Substitutions in a nanobody against a Branchiostoma C-type lectin

The target is the C-type lectin domain family 3 member A homolog from Branchiostoma.

Target sequence: MKLRETCYKIFYNMKTFYQAGAACRGSAQGGTLAMPRDSETNDFLRAKLNGVYRYFWFGLTYLHREGRSIWIDGTPLSPDKFNAYDLGKPDNQGDCVAYCTSTKIPMWGNGPCLWRAPYICQIIPGQG

Starting nanobody, numbered sequentially along the chain: EVQLVESGGGLVQAGGSLRLSCVASGIGASLDWMAWYRQPPGNERDWVATIFFGNTFYADSVKGRFTVSRDNAKNTLYLQMNSLEPEDTATYYCWDFENRIWGQGTLVTVSS

Folding the sequences together gives this model.
């Protein structure tokens, strides 16, 4: 799957958040968890999700003690930027973020990082 | 309990180089998801660079000048800082995302 210059792939072998991060790296040079930072990317990814699976990991975390969301690259998700958190999320249920397919339109929800789930990887080709 | 200890800071002339080290120890310590932050005098702590399972990410202000790397055998995260500028003056901290712990910091002063 490709949107603009970024390739995405969904993996259905169940992994914890950290195992998913490692698996994305092992699947391709420069592979990492997907970081859908805008509505176009978010809509592109969530349209591909198989509703048989309830959660899909991607590269966002929630530091509940600080009340802050942080992308895996260390940059903050500022309150004034795009997000797709479901109503009542993020909460204190866990520090890792996933698409939740419990509704017809998948939204972001946070949960324990040690849960096993499918995950979404990305690769941005051409970085030397 | 995880502990992080930074070292390698000091006084350097503009255009110079330094390599910072962050040694991780304790039960649960790993270098899989770590970052460098810095706190300029009188300012808040700013993100500098991250490593996430072998992928590296950099703030725009340091791209091309700074390199993060790790040595898993020594349980040490490095920050190679080249072409230093006075604006790089700060206390540099390492951060462990998984264990949510900071190091003590190491001061870097870049003179003009």
């Amino acid at each position: 799957m490709k949107l603009r210059e970024t390739c995405y792939k969904i993996f259905y072998n169940m992994k914890t958040f950290y195992q998913a991060g490692a698996a994305c790296r092992g699947s391709a040079q420069g592979g990492t968890l997907a970081m859908p930072r805008d509505s176009e990317t978010n809509d592109f990814l969530r349209a591909k999700l198989n509703g048989v699976y309830r959660y899909f990991w991607f590269g966002l975390t929630y530091l509940h003690r600080e009340g802050r969301s942080i992308w895996i690259d260390g940059t903050p998700l500022s309150p004034d930027k795009f997000n797709a958190y479901d109503l009542g999320k993020p909460d204190n249920q866990g520090d890792c973020v996933a698409y939740c397919t419990s509704t017809k339109i998948p939204m972001w929800g946070n949960g324990p990082c040690l849960w096993r789930a499918p995950y979404i990887c990305q690769i941005i080709p051409g970085q030397g | 309990e995880v502990q992080l200890v930074e070292s390698g800071g000091g006084l350097v002339q503009a255009g110079g180089s330094l390599r910072l080290s962050c040694v991780a120890s304790g039960i649960g310590a790993s270098l899989d998801w770590m970052a460098w932050y810095r706190q300029p005098p009188g300012n808040e702590r700013d993100w500098v660079a991250t490593i996430f399972f072998g992928n590296t990410f950099y703030a725009d202000s340091v791209k091309g000048r700074f390199t993060v790397s790790r040595d898993n055998a020594k349980n040490t995260l490095y920050l190679q800082m080249n072409s230093l500028e006075p604006e790089d003056t700060a206390t540099y901290y390492c951060w462990d995302f998984e264990n949510r712990i900071w190091g003590q910091g190491t001061l870097v002063t870049v003179s003009s």

All structures here are computed, and each change in binding is a prediction rather than a measurement.

1. Changing nanobody Phe52 to Trp, in CDR2, is predicted to diminish binding relative to the starting design. Phe52 rests against target Gly21, Leu33 and Ile72, and the larger indole keeps these partners while reaching target Thr32. Nanobody Phe97 also picks up target Gly74. The added contacts do not explain the loss, though the double ring may be an awkward fit here. Phe52 stays.

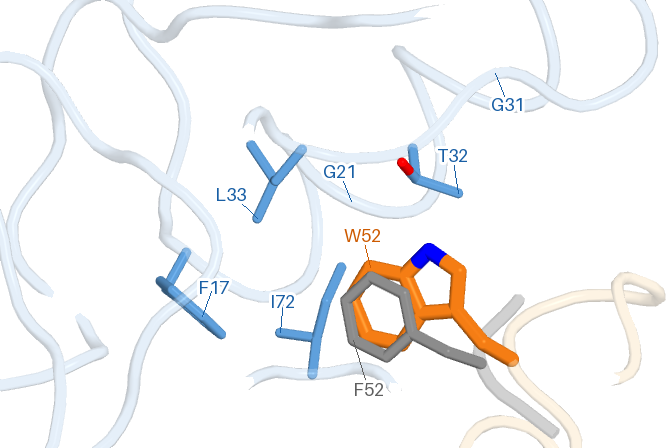
Phe52 to Trp near target Gly21, Thr32, Leu33 and Ile72, with the old side chain gray, the new one orange and target residues blue. The close-ups each come from a single predicted structure, whose polar contacts are dashed; the description keeps to bonds found in a majority of the models.

2. Phe57 to Val, also in CDR2, is predicted to diminish binding greatly. The phenyl ring lies against target Met35 and Asp73, whereas the mutant cannot be placed reliably on the target. A short, branched valine probably cannot reach the surface that the ring covers. The starting design is kept.

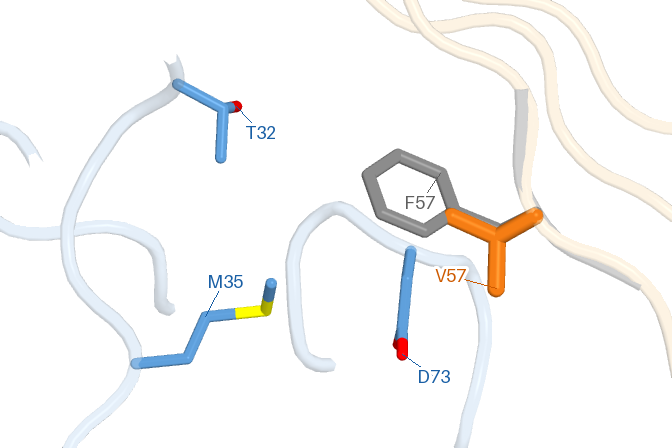
Phe57 to Val near target Thr32, Met35 and Asp73, with the mutant laid onto the earlier design's pose.

3. In CDR3, Glu98 to Met is predicted to boost binding. Both side chains touch target Tyr18, but a flexible, nonpolar methionine plausibly suits that ring better than a carboxylate, which is costly to remove from water. Elsewhere, nanobody Phe52, Phe57 and Phe97 gain contact with target Tyr18, Ile72 and Gly74, respectively, while nanobody Trp47 loses target Asp73 and Gly74. This mutant becomes the best design so far, and Met98 is carried forward.

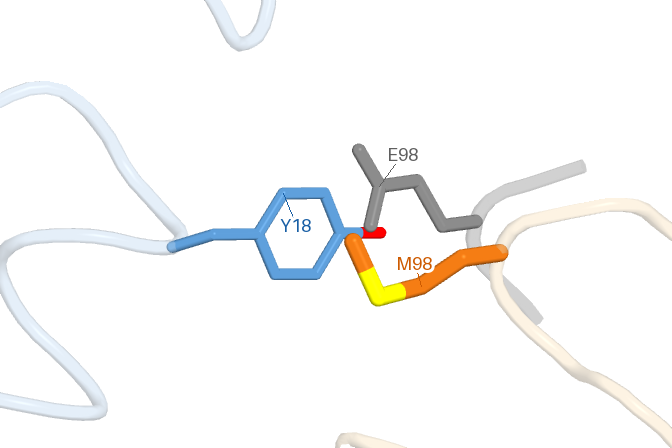
Glu98 to Met beside target Tyr18.

4. Pairing Phe53 to Val in CDR2 with Met98 to Val is predicted to diminish binding sharply against the best design so far. Val53 still meets target Tyr18, Gly21 and Ala22, and Val98 still meets that tyrosine, but the small side chains probably cover this helix less fully. Neighboring contacts also rearrange: nanobody Phe52, for example, gains target Phe17 and loses Gly21. The two substitutions cannot be judged separately, and neither is kept.

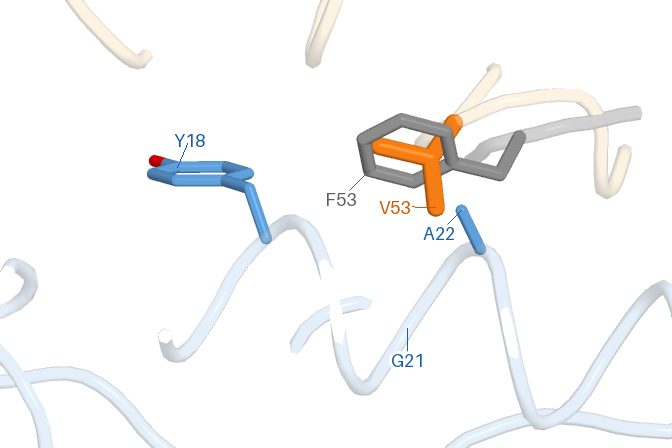
Phe53 to Val beside target Tyr18, Gly21 and Ala22.

5. A mutant with Trp33 to Gln in CDR1 and Phe53 to Tyr is predicted to diminish binding greatly. In the best design so far, Trp33 sits against target Tyr18, Thr61 and Ile72 and hydrogen bonds to the Ile72 backbone, while Phe53 covers the nearby helix. The mutant has no dependable modelled placement. Glutamine can donate a hydrogen bond but lacks the broad indole face, which may matter, although Tyr53 could contribute too. Both are dropped.

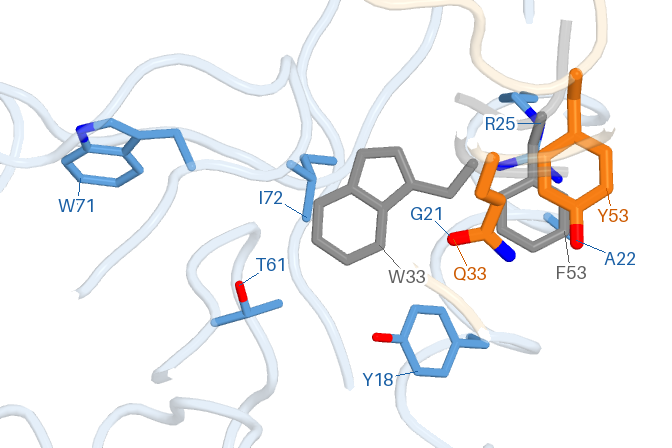
Trp33 to Gln and Phe53 to Tyr among target Tyr18, Gly21, Ala22, Arg25, Thr61 and Ile72.

6. Together, the CDR3 substitutions Phe97 to Trp and Arg100 to Pro are predicted to diminish binding severely. The ring at position 97 trades target Gly74 for Leu63. Arg100 touches target Leu63 and forms a salt bridge with target Asp95, whereas proline makes no lasting contact. Losing the charge pair and constraining the loop backbone are both plausible costs, as is the larger ring at 97. Neither substitution is carried forward.

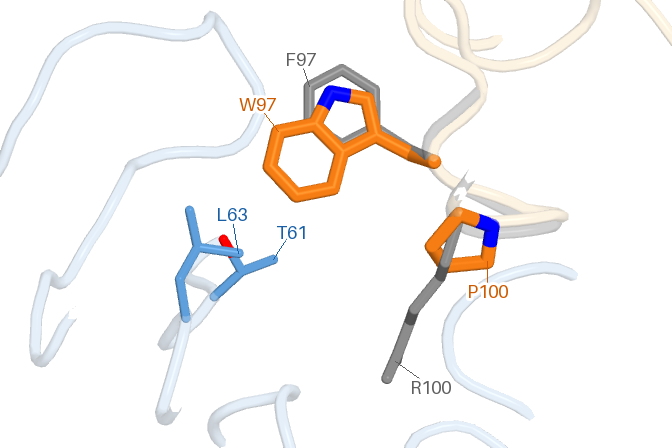
Arg100 to Pro and Phe97 to Trp near target Thr61 and Leu63, with the old binder laid onto the new pose.

7. Met98 to Trp is predicted to diminish binding. The indole contacts target Tyr18 as methionine does, but nanobody Phe52 loses its own contact with that tyrosine. An aromatic partner evidently need not call for another ring, and a slender, adaptable chain may settle beside it more easily than a rigid, bulky one. Met98 stays.

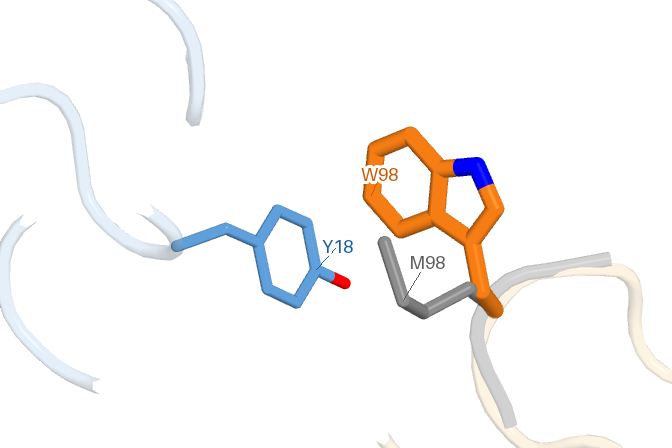
Met98 to Trp beside target Tyr18.

8. With Phe57 to Tyr, predicted binding is essentially unchanged. Tyrosine keeps the contact with target Asp73 but gives up those with Met35 and Ile72. Set beside the valine mutant, this suggests that a six-membered ring against target Asp73 matters more than the other contacts, and that the hydroxyl brings no net benefit. Phe57 is retained.

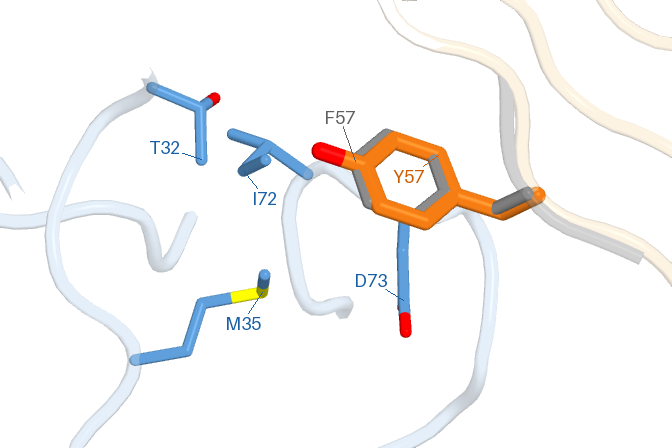
Phe57 to Tyr near target Thr32, Met35, Ile72 and Asp73.

9. Combining Phe52 to Tyr with Phe53 to Trp is predicted to boost binding. Position 52 keeps target Gly21 and Ile72, leaves Tyr18 and Leu33, and gains Thr32. Position 53 keeps target Gly21 and Ala22 and exchanges Tyr18 for Arg25. Glycine and alanine leave room for a broad ring to approach a helix, and an indole can interact favorably with arginine.

Beyond these positions, nanobody Trp33 gains target Phe17, and framework residues Tyr37 and Trp47 form hydrogen bonds to the target backbone at Gly74 and Asp73, respectively, although nanobody Phe57 loses target Ile72. The pair may therefore seat the whole nanobody better. Neither substitution can take the credit alone, and both join Met98 in the best design so far.

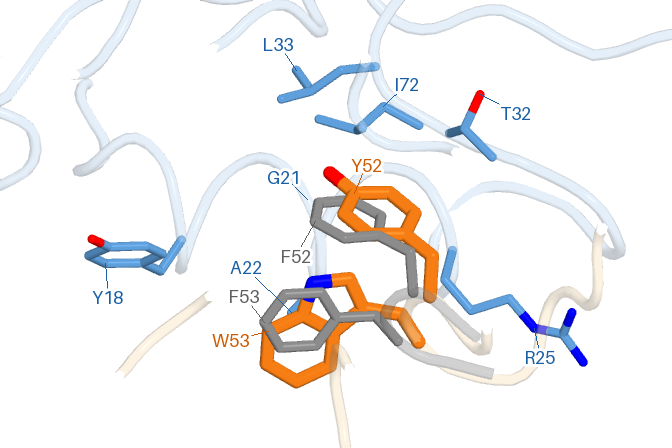
Phe52 to Tyr and Phe53 to Trp among target Tyr18, Gly21, Ala22, Arg25, Thr32, Leu33 and Ile72.

10. Trp33 to Met, made with Thr50 to Asn in CDR2, is predicted to diminish binding greatly. Trp33 contacts target Phe17, Tyr18, Thr61 and Ile72, and it and Thr50 hydrogen bond to the target backbone at Ile72 and Asp73, respectively. No trustworthy complex emerges for the mutant. Methionine's side chain cannot donate a hydrogen bond, and asparagine holds its polar group farther out than threonine, so either could upset the fit. Both are discarded.

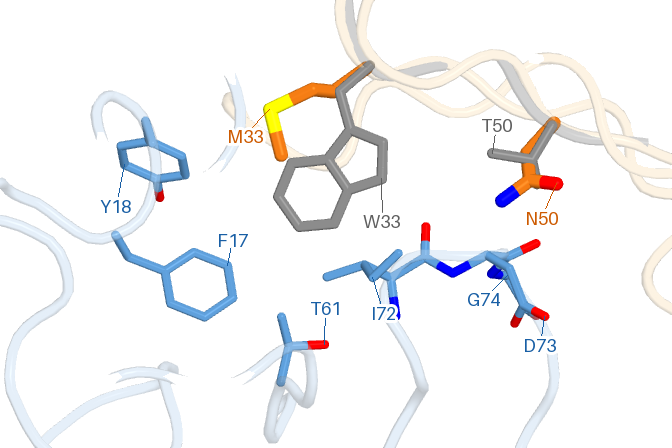
Trp33 to Met and Thr50 to Asn near target Phe17, Tyr18, Thr61, Ile72 and Asp73, with the mutant laid onto the earlier design's pose.

11. On its own, Trp33 to Tyr is predicted to diminish binding sharply. The mutant's position on the target is uncertain, so its new contacts cannot be read. This result isolates position 33 and shows that an aromatic ring with a hydrogen bond donor is not enough. Tryptophan's particular shape probably lets it span target Phe17, Tyr18 and Thr61 while aiming its ring NH at the Ile72 backbone. Trp33 stays.

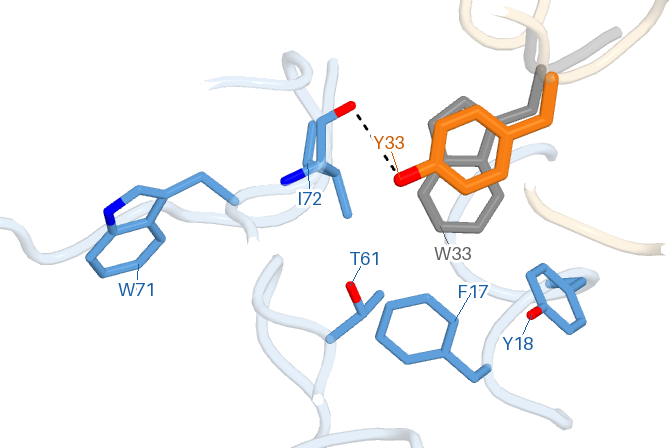
Trp33 to Tyr among target Phe17, Tyr18, Thr61, Trp71 and Ile72.

12. The mutant carrying Trp53 to Phe and Arg100 to Asn is predicted to diminish binding. The smaller ring at 53 gives up target Arg25 and returns to Tyr18, while keeping Gly21 and Ala22. The short, neutral Asn100 loses the salt bridge to target Asp95 and only grazes target Leu63. Either loss could account for the result, and Trp53 and Arg100 both remain.

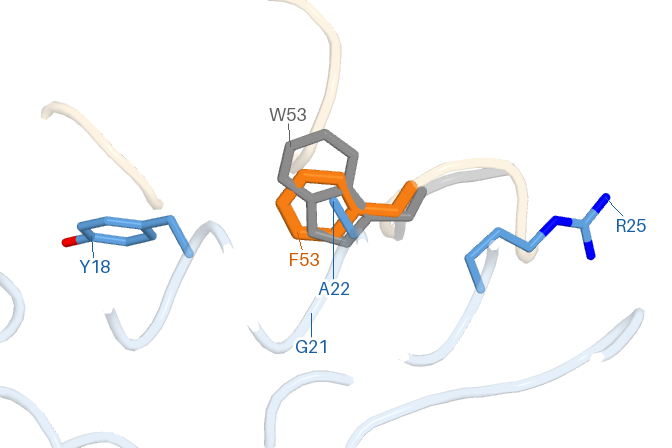
Trp53 to Phe beside target Tyr18, Gly21, Ala22 and Arg25.

13. When Tyr52 to Trp is joined by Trp95 to Leu in CDR3, the pair is predicted to diminish binding severely. Trp52 keeps tyrosine's partners, target Gly21, Thr32 and Ile72, and adds Leu33. Nanobody Trp95 leans on target Leu63, but the smaller leucine finds no stable partner. Tryptophan at 52 is also unfavorable in the first mutant, and the lost nonpolar contact at 95 may add to the cost. Neither is kept.

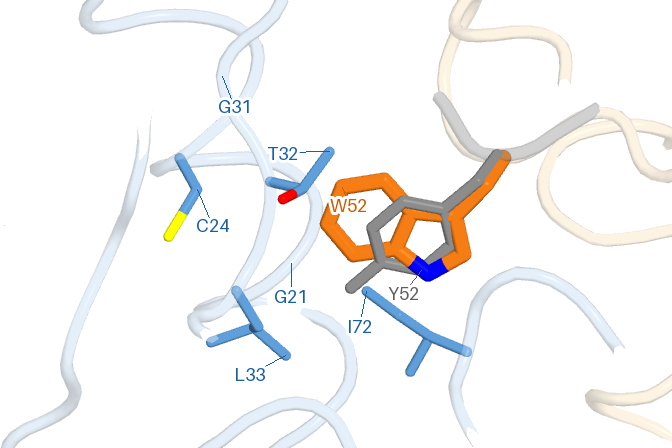
Tyr52 to Trp near target Gly21, Cys24, Gly31, Thr32, Leu33 and Ile72.

14. Changing Tyr52 to His is predicted to diminish binding. Histidine holds on to target Gly21 and Ile72 but no longer reaches Thr32, while nanobody Trp53 gains target Tyr18. The smaller, more polar ring probably fills this partly nonpolar site less well. Taken with the tryptophan mutants, this points to a preference for a ring the size of tyrosine or phenylalanine. Tyr52 stays.

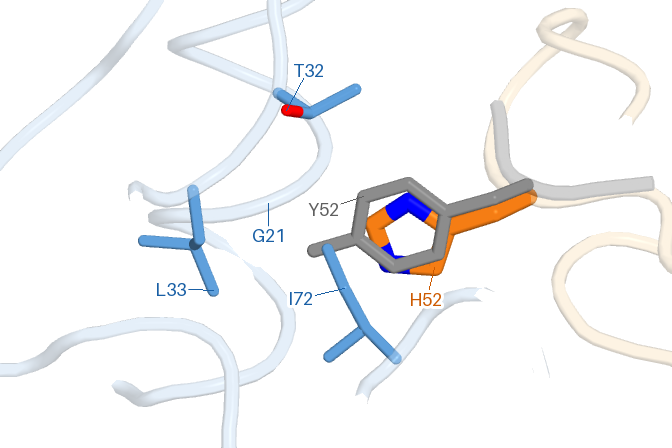
Tyr52 to His near target Gly21, Thr32, Leu33 and Ile72.

15. Trp33 to Phe together with Arg100 to Gln is predicted to diminish binding greatly. The mutant yields no reliable bound arrangement. Phenylalanine has no side-chain donor for the backbone of target Ile72, and glutamine has no charge to pair with target Asp95. The result fits the other Trp33 mutants, though it cannot be assigned to that position alone. Both substitutions are dropped.

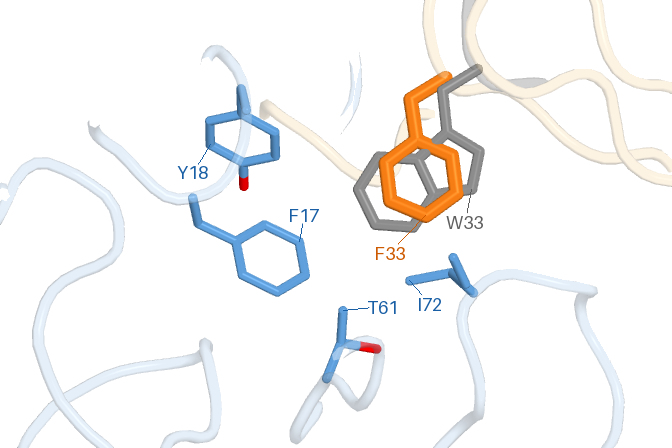
Trp33 to Phe among target Phe17, Tyr18, Thr61 and Ile72.

16. In CDR2, Gly54 to Asp is predicted to diminish binding sharply. Glycine only brushes target Arg25, whereas aspartate lies against it and forms a salt bridge, so the contacts do not explain the outcome. The loop may need a backbone shape that glycine adopts easily, or the new charge pair may not repay the cost of shedding water. Gly54 is retained.

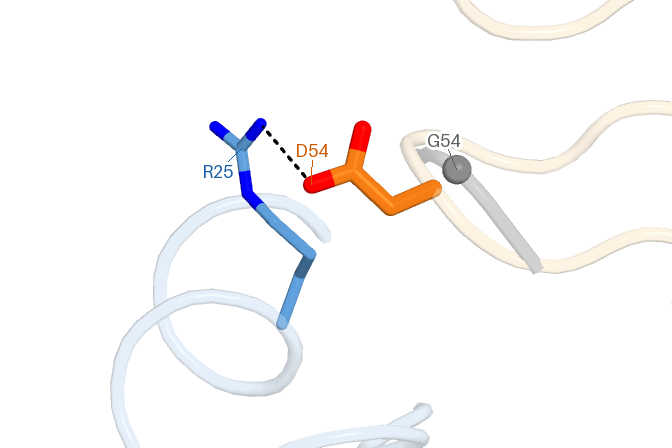
Gly54 to Asp beside target Arg25.

17. The single substitution Thr50 to Leu is predicted to diminish binding severely. Threonine nestles against target Asp73 and hydrogen bonds to its backbone, while the leucine mutant cannot be positioned with any certainty. Leucine removes the hydroxyl and adds bulk, which suggests that this spot needs a small polar side chain. Thr50 stays.

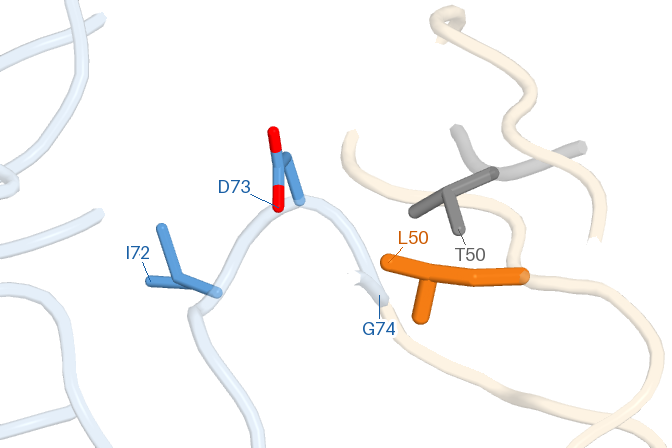
Thr50 to Leu near target Ile72, Asp73 and Gly74.

18. Making both Phe57 to Trp and Phe97 to Tyr is predicted to diminish binding greatly. Trp57 keeps target Asp73 and adds Thr32, but Tyr97 only skims target Gly74, where phenylalanine sits closely. Nanobody Tyr37 and Trp47 also lose their hydrogen bonds to the target backbone at Gly74 and Asp73. One or both larger rings may push the framework away from that loop. Neither is kept.

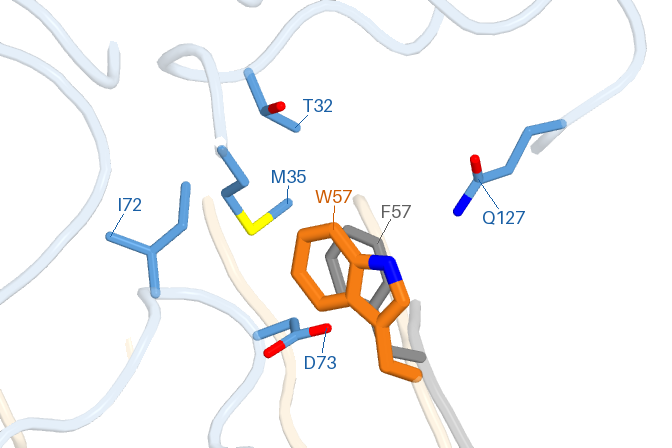
Phe57 to Trp near target Thr32, Met35, Ile72 and Asp73.

The best design overall is mutant 9, which carries Phe52 to Tyr, Phe53 to Trp and Glu98 to Met. Together these are predicted to boost binding greatly over the starting nanobody, and the interface is modelled with confidence.

Final sequence: EVQLVESGGGLVQAGGSLRLSCVASGIGASLDWMAWYRQPPGNERDWVATIYWGNTFYADSVKGRFTVSRDNAKNTLYLQMNSLEPEDTATYYCWDFMNRIWGQGTLVTVSS

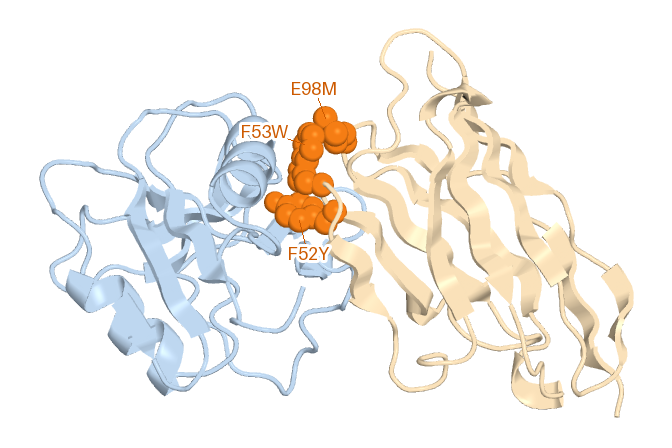
The whole final complex, with the target pale blue, the nanobody pale orange and the side chains that differ from the start as orange spheres.

The predictions favor a binder that hydrogen bonds to the target backbone from Ile72 to Gly74 and covers the helix from Phe17 to Arg25 with aromatic and nonpolar side chains. On the nanobody, Trp33 bridges these two surfaces and the small, polar Thr50 fits against the loop. Every mutant that alters either is predicted to bind far less well. Framework Tyr37 and Trp47 add backbone hydrogen bonds, while Phe97 and a six-membered ring at 57, either Phe or Tyr, lie along the same loop.

At the helix, the predictions favor nanobody Tyr52 and Trp53 as a pair, with glycine kept at 54 and a flexible methionine at 98 beside target Tyr18. They also support keeping nanobody Trp95 against target Leu63 and nanobody Arg100 paired with target Asp95, although these two, like nanobody Phe97, are changed only in double mutants.

The nanobody substitutions most clearly disfavored are Tyr at 33, Leu at 50, Trp or His at 52, Asp at 54, Val at 57 and Trp at 98. On this surface, a larger ring or a new salt bridge does not by itself improve predicted binding, so each is best judged by how well the rest of the interface holds around it.